Side-chain changes in a nanobody directed at a UBP-type domain

The target is a UBP-type domain-containing protein from Bilateria, and the sequence used may represent a single domain of it. Its site combines helix, strand and loop residues, with charged side chains set among aromatic and aliphatic ones.

Target sequence: MAEGSSGACGGGGVSTFLLVDNPEVETMHAVIPLEWCKHLESISPVPAAGISTSASCEECKDSHENWVCLHCYKVLCGRFVHEHMLLHGVSQEHYMVLSFSDLSVWCYACESYVHNDLLMDAKRAAHRDKFGEDIPNTN

Starting binder, a 115-residue nanobody (VHH): EVQLVESGGGLVQTGDSLRLSCAASGSGVQYYSMAWFRQAPGKQRELVARVMMLGRLIYADFAKVRFTISRDTAKQTVYLQMSSLRPEDTAVYYCAVLHMLDAYWGQGTQVTVSS

Modelled complex:
Amino acid sequence: MAEGSSGACGGGGVSTFLLVDNPEVETMHAVIPLEWCKHLESISPVPAAGISTSASCEECKDSHENWVCLHCYKVLCGRFVHEHMLLHGVSQEHYMVLSFSDLSVWCYACESYVHNDLLMDAKRAAHRDKFGEDIPNTN
Amino acid sequence: EVQLVESGGGLVQTGDSLRLSCAASGSGVQYYSMAWFRQAPGKQRELVARVMMLGRLIYADFAKVRFTISRDTAKQTVYLQMSSLRPEDTAVYYCAVLHMLDAYWGQGTQVTVSS
């Protein structure tokens, strides 16, 4: 399994929240991504220029925690900065975004991580730019 | 930043109804989902109902028929209308604002249903 931890892989995504004794920081179970969501139909091909994982947020220029929109390929910051990607996703109805931190894909509309073979072109492009090498073959 | 104020709990009899309210404030809360959870003594906290950012409603199986969640987006207030209450619904009910893996919790409001 490409994304699963040992013993945690299953036949579908499950989002689970557990309360812990730290009200400011929640420890969550590992989230198993959905294998499909309808918003995968709205992603666009990776641009010929590729994905620049060192790019700053196009709105606030912050470089610490950025995502790329998988529809229009704008780069905007995530929840640990000013969350401009969320604002973009809602206003443009662009719900599928890829993290430059760990290359995970989040769907704002389904409020879940998603993994599917349709995302591999974007994940390979981002991985190549971030690490200078292709993603190792599956598993 | 995110602050949550629950109200509406109390002591009621089996078969009664209650309406819980939770007002959220803070930057960005209009874009986060809101939920009610409950925790009975000695049990884990469990989801009751969730209103997602785009309006989709999620209910736990025990709540699907008897409880209704709704959200007033102008006030950023979420409500839980509970009907046909049973003693097993006795718990502290917590309001939450949820974004990705982050959860922000209210102080909780006690609901007690007597026989």

Numbering runs sequentially along each chain and follows no antibody scheme. All structures and outcomes here are computed predictions, with no experimental measurements behind them.

In the starting complex, the binder's first antigen-binding loop, CDR1, lies against target E83 and the helical residues L86, L87 and V90. CDR2 meets the target around Y108 and E111, while CDR3 reaches target W67, R79, W106 and Y113. Each trial alters the template, meaning the best design so far, and is compared with it.

Trial 1 makes the CDR2 change M53N. The methionine rests against target L86, V90 and Y108 and has a backbone hydrogen bond with E111. The predicted outcome is a large loss of affinity. No reliable pose emerges for the variant, but a short, polar amide is probably a poor substitute on this hydrophobic patch.

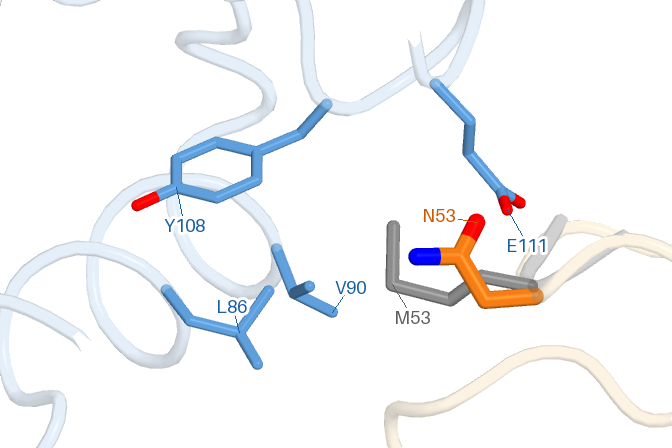
M53N is overlaid on the template pose near target L86, V90, Y108 and E111, with the old side chain gray, the new one orange and target residues blue. In every panel, a dashed line is a polar contact in that particular model; the description keeps to bonds found in a majority of the models.

Trial 2 introduces L98Y in CDR3, where the leucine has no consistent contact with the target. The change is predicted to stabilize the complex. The tyrosine only grazes target M28, the pose shifts, and binder Y32 loses its hydrogen bond to target E83. These contacts do not explain the gain. The L98Y variant becomes the template.

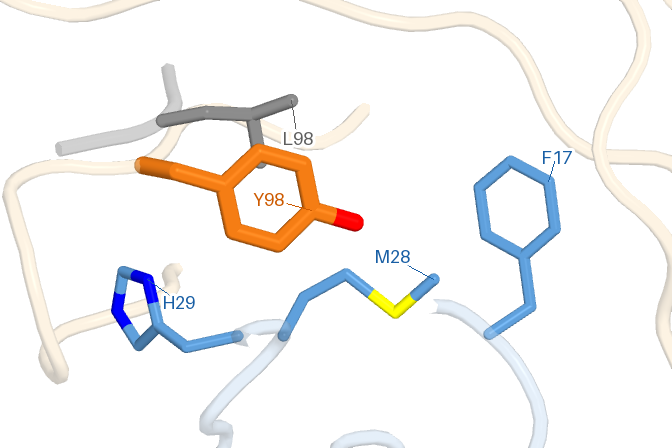
L98Y is shown with target F17, M28 and H29.

Trial 3 combines G28N/Y32K/A103Q. In the template, CDR1 residues G28 and Y32 make no lasting target contact, and A103 in CDR3 just brushes target E26. Together, the changes increase the binder's predicted affinity. In a different pose, N28 hydrogen bonds to target E83, K32 forms a salt bridge with the same glutamate, and Q103 lies against target L19 and M28. Pairing the carboxylate with a donor and a positive charge plausibly helps, although no single change can be credited. All three are carried forward.

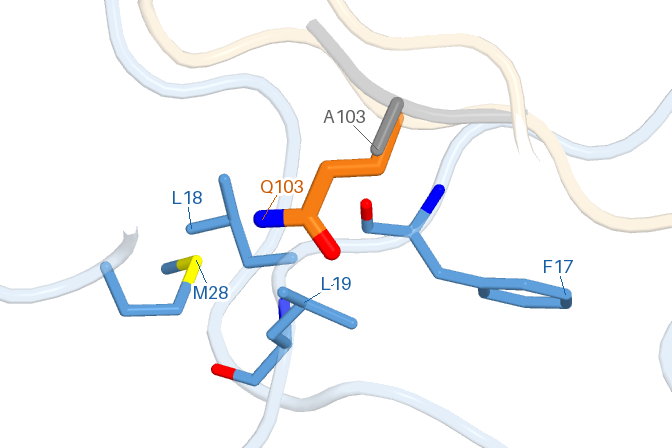
A103Q is shown with target F17, L18, L19 and M28, the old binder overlaid on the new pose.

Trial 4 tests S33R/M53R/Q103N. Binder S33, in CDR1, hydrogen bonds to target E111; M53 contacts target V90, Y108 and E111; and Q103 meets target L19 and M28. Were the binder to take on these changes, the expected result would be a severe loss of binding. The variant cannot be placed with confidence. Two long, charged arginines may crowd the region around target E111, but the individual effects are unresolved.

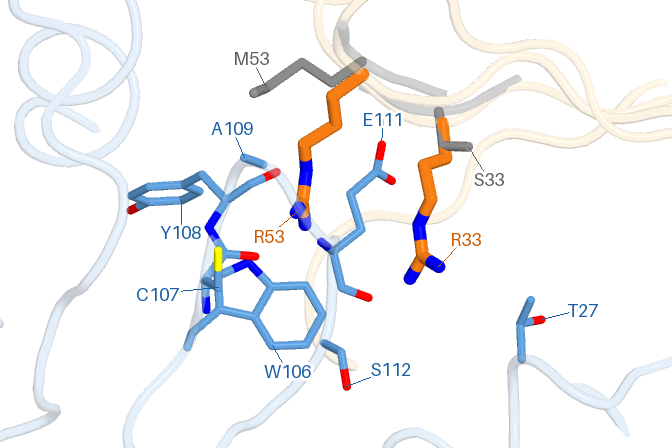
M53R and S33R are overlaid on the template pose near target W106, Y108, A109 and E111.

Trial 5 applies S33L/L101N/Q103I. Binder S33 and Q103 have the contacts just described, while L101 in CDR3 lightly touches target V31, R79 and Y113. The computed verdict is that the set is strongly destabilizing for binding. No dependable pose is found. Leucine cannot reproduce the serine's side-chain hydrogen bond, and asparagine removes hydrophobic surface from CDR3, so either could contribute.

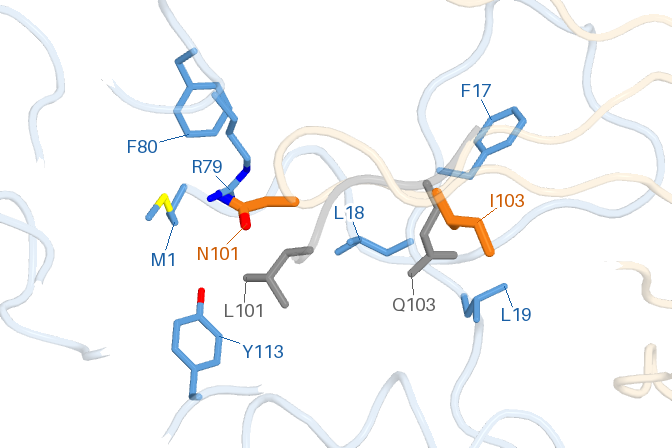
Q103I and L101N are overlaid on the template pose near target L18, L19, R79 and Y113.

Trial 6 makes S33K alone, replacing the hydroxyl that bonds to target E111. The predicted outcome is a loss of affinity. The lysine lies along E111 but forms its salt bridge with target E26. As the pose shifts, binder M53 gains packing against target E111, and binder R50 loses its salt bridge to that residue. A long cation here seems to disrupt a pairing that the small serine permits.

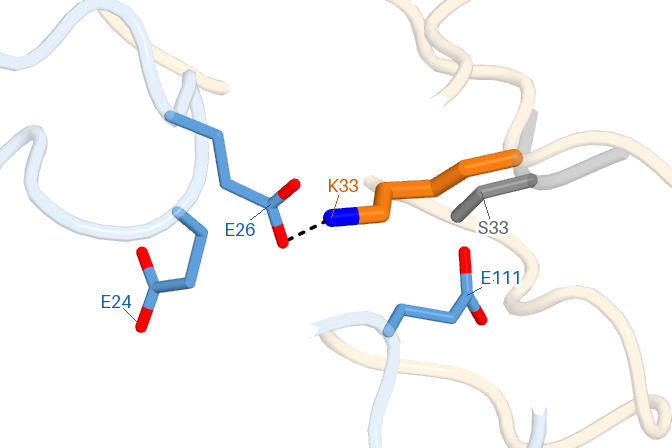
S33K is shown with target E24, E26 and E111.

Trial 7 isolates Q103I, at the glutamine that contacts target L19 and M28. The change leaves the modelled stability of the complex about the same. The isoleucine sits against target E26 in a shifted pose. Binder M53 gains contact with target Y95, and binder H99 trades packing on target L86 and Y108 for a hydrogen bond to E83. This tolerance suggests that the loss in trial 5 owes more to the other two changes. The template keeps Q103.

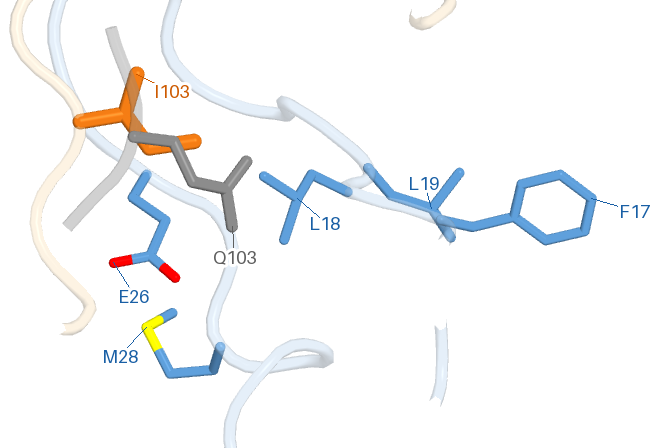
Q103I is shown with target F17, L18, L19, E26 and M28.

Trial 8 introduces M53H, at the methionine that covers target V90 and Y108 and has a backbone hydrogen bond with E111. The change sharply decreases the binder's predicted affinity. As with asparagine, no trustworthy pose results. A rigid, polar ring probably cannot follow the hydrophobic surface as flexible methionine does.

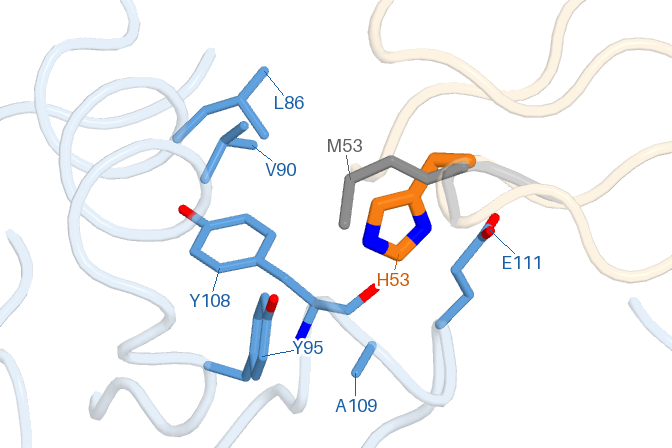
M53H is overlaid on the template pose near target L86, V90, Y108 and E111.

Trial 9 tests M100L in CDR3, where the methionine nestles against target W67, R79 and W106. Were the binder to adopt it, predicted binding would be essentially unchanged. Leucine keeps the same partners. With a shift in pose, binder L101 and Y104 gain contact with target W106 and L18, respectively, while binder H99 leaves target L86 and Y108. The tryptophans appear to accept either nonpolar side chain, and the template retains M100.

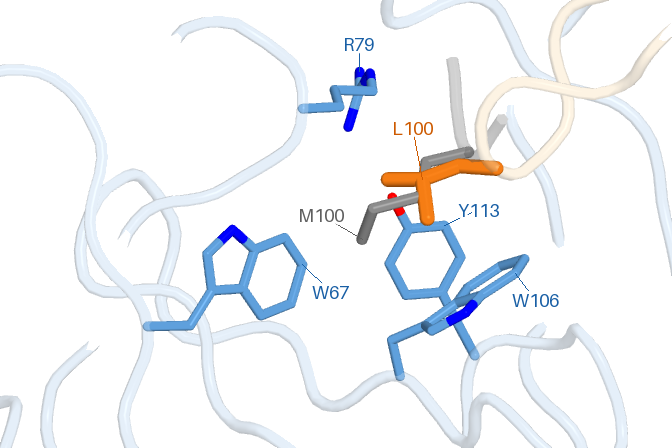
M100L is shown with target W67, R79, W106 and Y113.

Trial 10 makes Y31D in CDR1, where the tyrosine lies across target L86, L87 and V90. The variant is computed to be strongly destabilizing for binding and has no well-defined pose. Aspartate likely fails to cover this nonpolar helix face, and burying its charge there would cost favorable interactions with water.

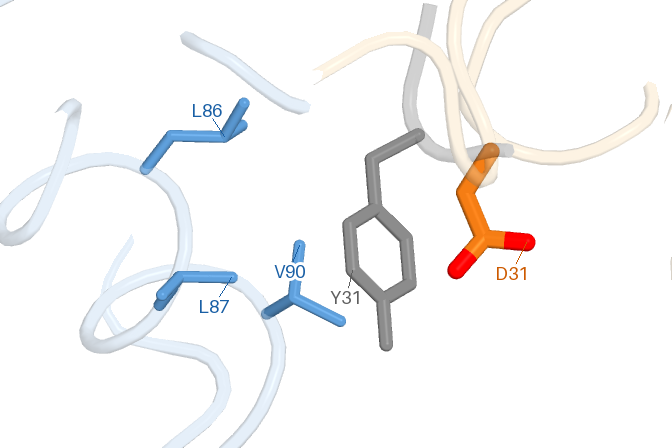
Y31D is overlaid on the template pose near target L86, L87 and V90.

Trial 11 introduces H99D in CDR3, replacing a histidine that touches target R79, L86 and Y108. The predicted outcome is a gain of affinity. The aspartate stays against R79 and adds a salt bridge and a backbone hydrogen bond to it. The pose shifts, bringing binder M100 onto target Y113 and binder L101 onto target W106. The charge pairing and added packing apparently outweigh the aspartate's closeness to the like-charged target E83. H99D joins the template.

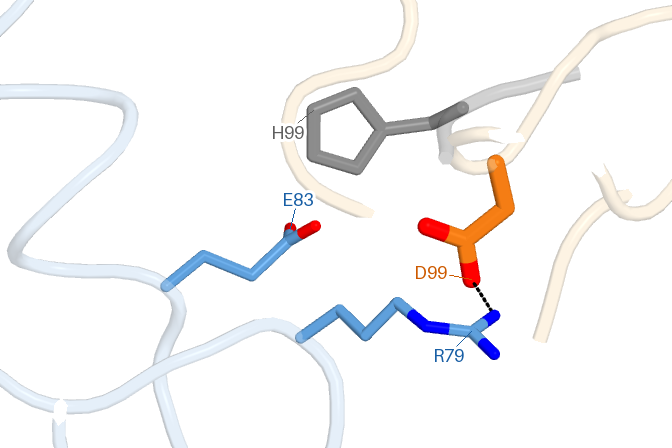
H99D is shown with target R79 and E83, the old binder overlaid on the new pose.

Trial 12 combines Y31F/S33G/L101I. Binder Y31 covers target L86, L87 and V90, S33 bonds to target E111, and L101 now rests on target V31, W106 and Y113. The set is predicted to destabilize the complex greatly, and no reliable pose remains. Although the changes look modest, they remove two hydroxyls and move a side-chain branch point. Losing the serine's hydrogen bond is one possible cause, but the trial does not separate the three.

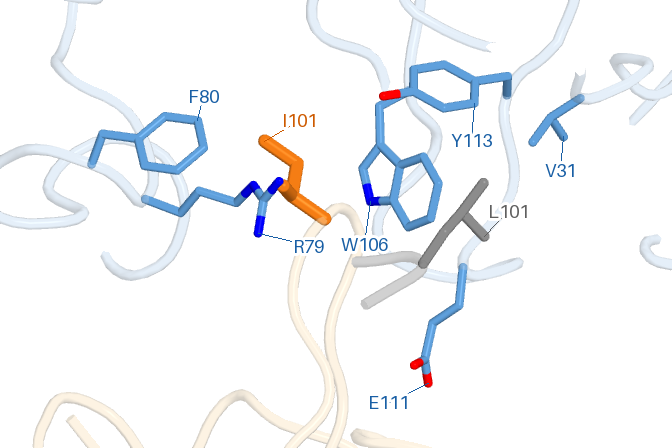
L101I is overlaid on the template pose near target V31, R79, W106 and Y113.

Trial 13 tests R50N in CDR2, where the arginine forms a salt bridge with target E111. This change greatly decreases the binder's computed affinity, and the variant's placement is uncertain. Asparagine is neutral and much shorter, so it presumably cannot replace the ion pair.

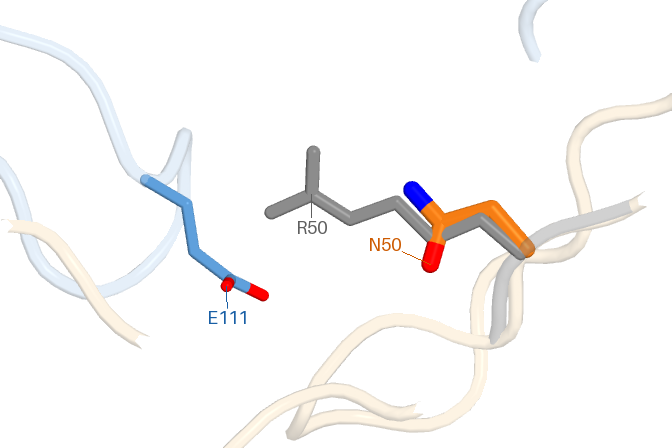
R50N is overlaid on the template pose near target E111.

Trial 14 makes L101M, at the leucine lying against target V31, W106 and Y113. Were the binder to carry it, the expected result would be little or no change in binding. Methionine reaches the same residues in a shifted pose, which suggests that it supplies equivalent hydrophobic cover. L101 stays in the template.

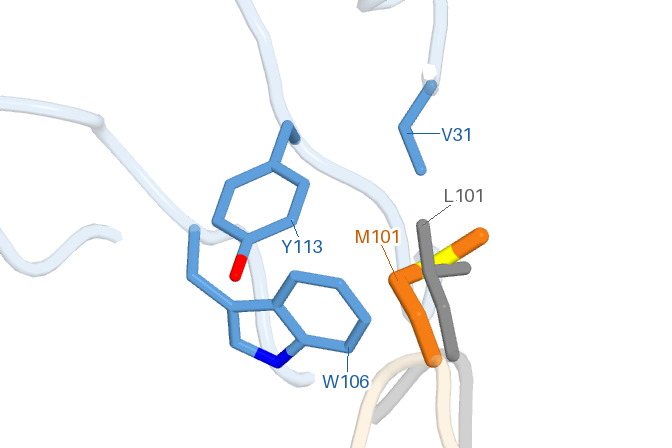
L101M is shown with target V31, W106 and Y113, the old binder overlaid on the new pose.

Trial 15 introduces L54P in CDR2, where the leucine contacts target Y95 and A109. The prediction marks it as strongly destabilizing for binding. Proline only skims Y95, the pose shifts, and binder L101 loses contact with target V31. Reduced nonpolar reach and proline's constraint on the loop backbone may both contribute.

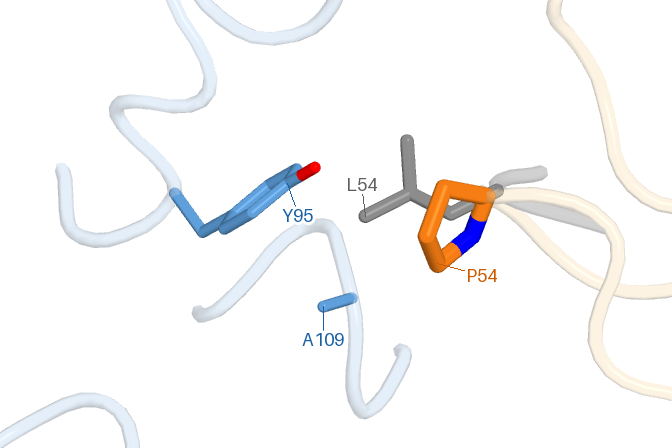
L54P is shown with target Y95 and A109, the old binder overlaid on the new pose.

Trial 16 tests R50F, at the arginine paired with target E111. The predicted outcome is a loss of affinity. The pose shifts, and the phenylalanine finds no stable partner on the target. The penalty is smaller than with asparagine, but both results point to a need for the positive charge, which bulk alone does not replace.

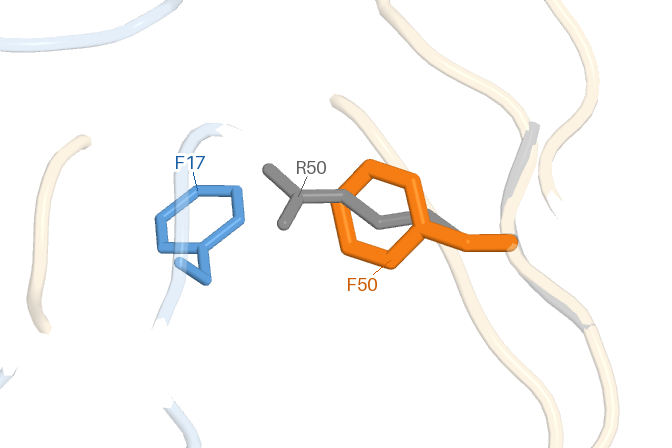
R50F is shown with target F17, the old binder overlaid on the new pose.

The best design is the template from trial 11, which carries G28N/Y32K/L98Y/H99D/A103Q. Its predicted binding is far better than that of the starting nanobody, and its interface is modelled with confidence.

Final sequence: EVQLVESGGGLVQTGDSLRLSCAASGSNVQYKSMAWFRQAPGKQRELVARVMMLGRLIYADFAKVRFTISRDTAKQTVYLQMSSLRPEDTAVYYCAVYDMLDQYWGQGTQVTVSS

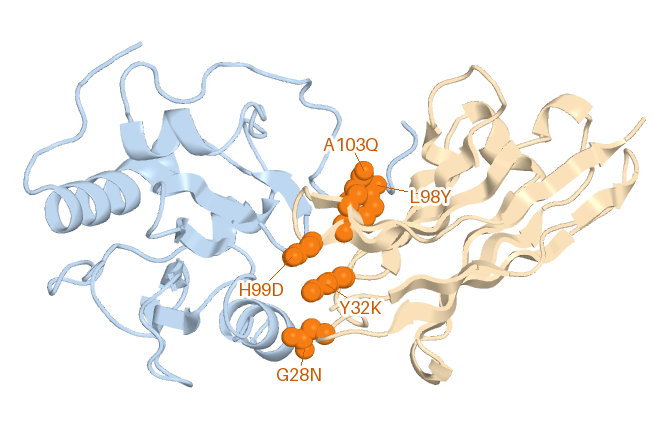
The final complex is shown with the target pale blue, the binder pale orange and the side chains that differ from the start as orange spheres.

The predictions favor a binder that gives three charged target residues complementary partners. Target E111 takes a salt bridge from binder R50, a hydrogen bond from the small S33 and a backbone hydrogen bond from M53. Target R79 pairs with the binder's acidic D99 and D102. Target E83 is met by binder N28 and K32, although their benefit is seen only as part of a combined change.

Around these pairs, the predictions favor hydrophobic cover: binder Y31 on the target helix at L86, L87 and V90, M53 on target V90 and Y108, and L54 on target Y95 and A109. Binder positions 100 and 101 cover the aromatic surface around target W106 and Y113, and each accepts leucine or methionine. Binder position 103 tolerates glutamine or isoleucine, and tyrosine is preferred to leucine at 98 for reasons the contacts leave open. The changes to avoid in the binder, on these predictions, are polar replacements for M53, an acid at 31, a long cation at 33, proline at 54 and removal of the positive charge at 50.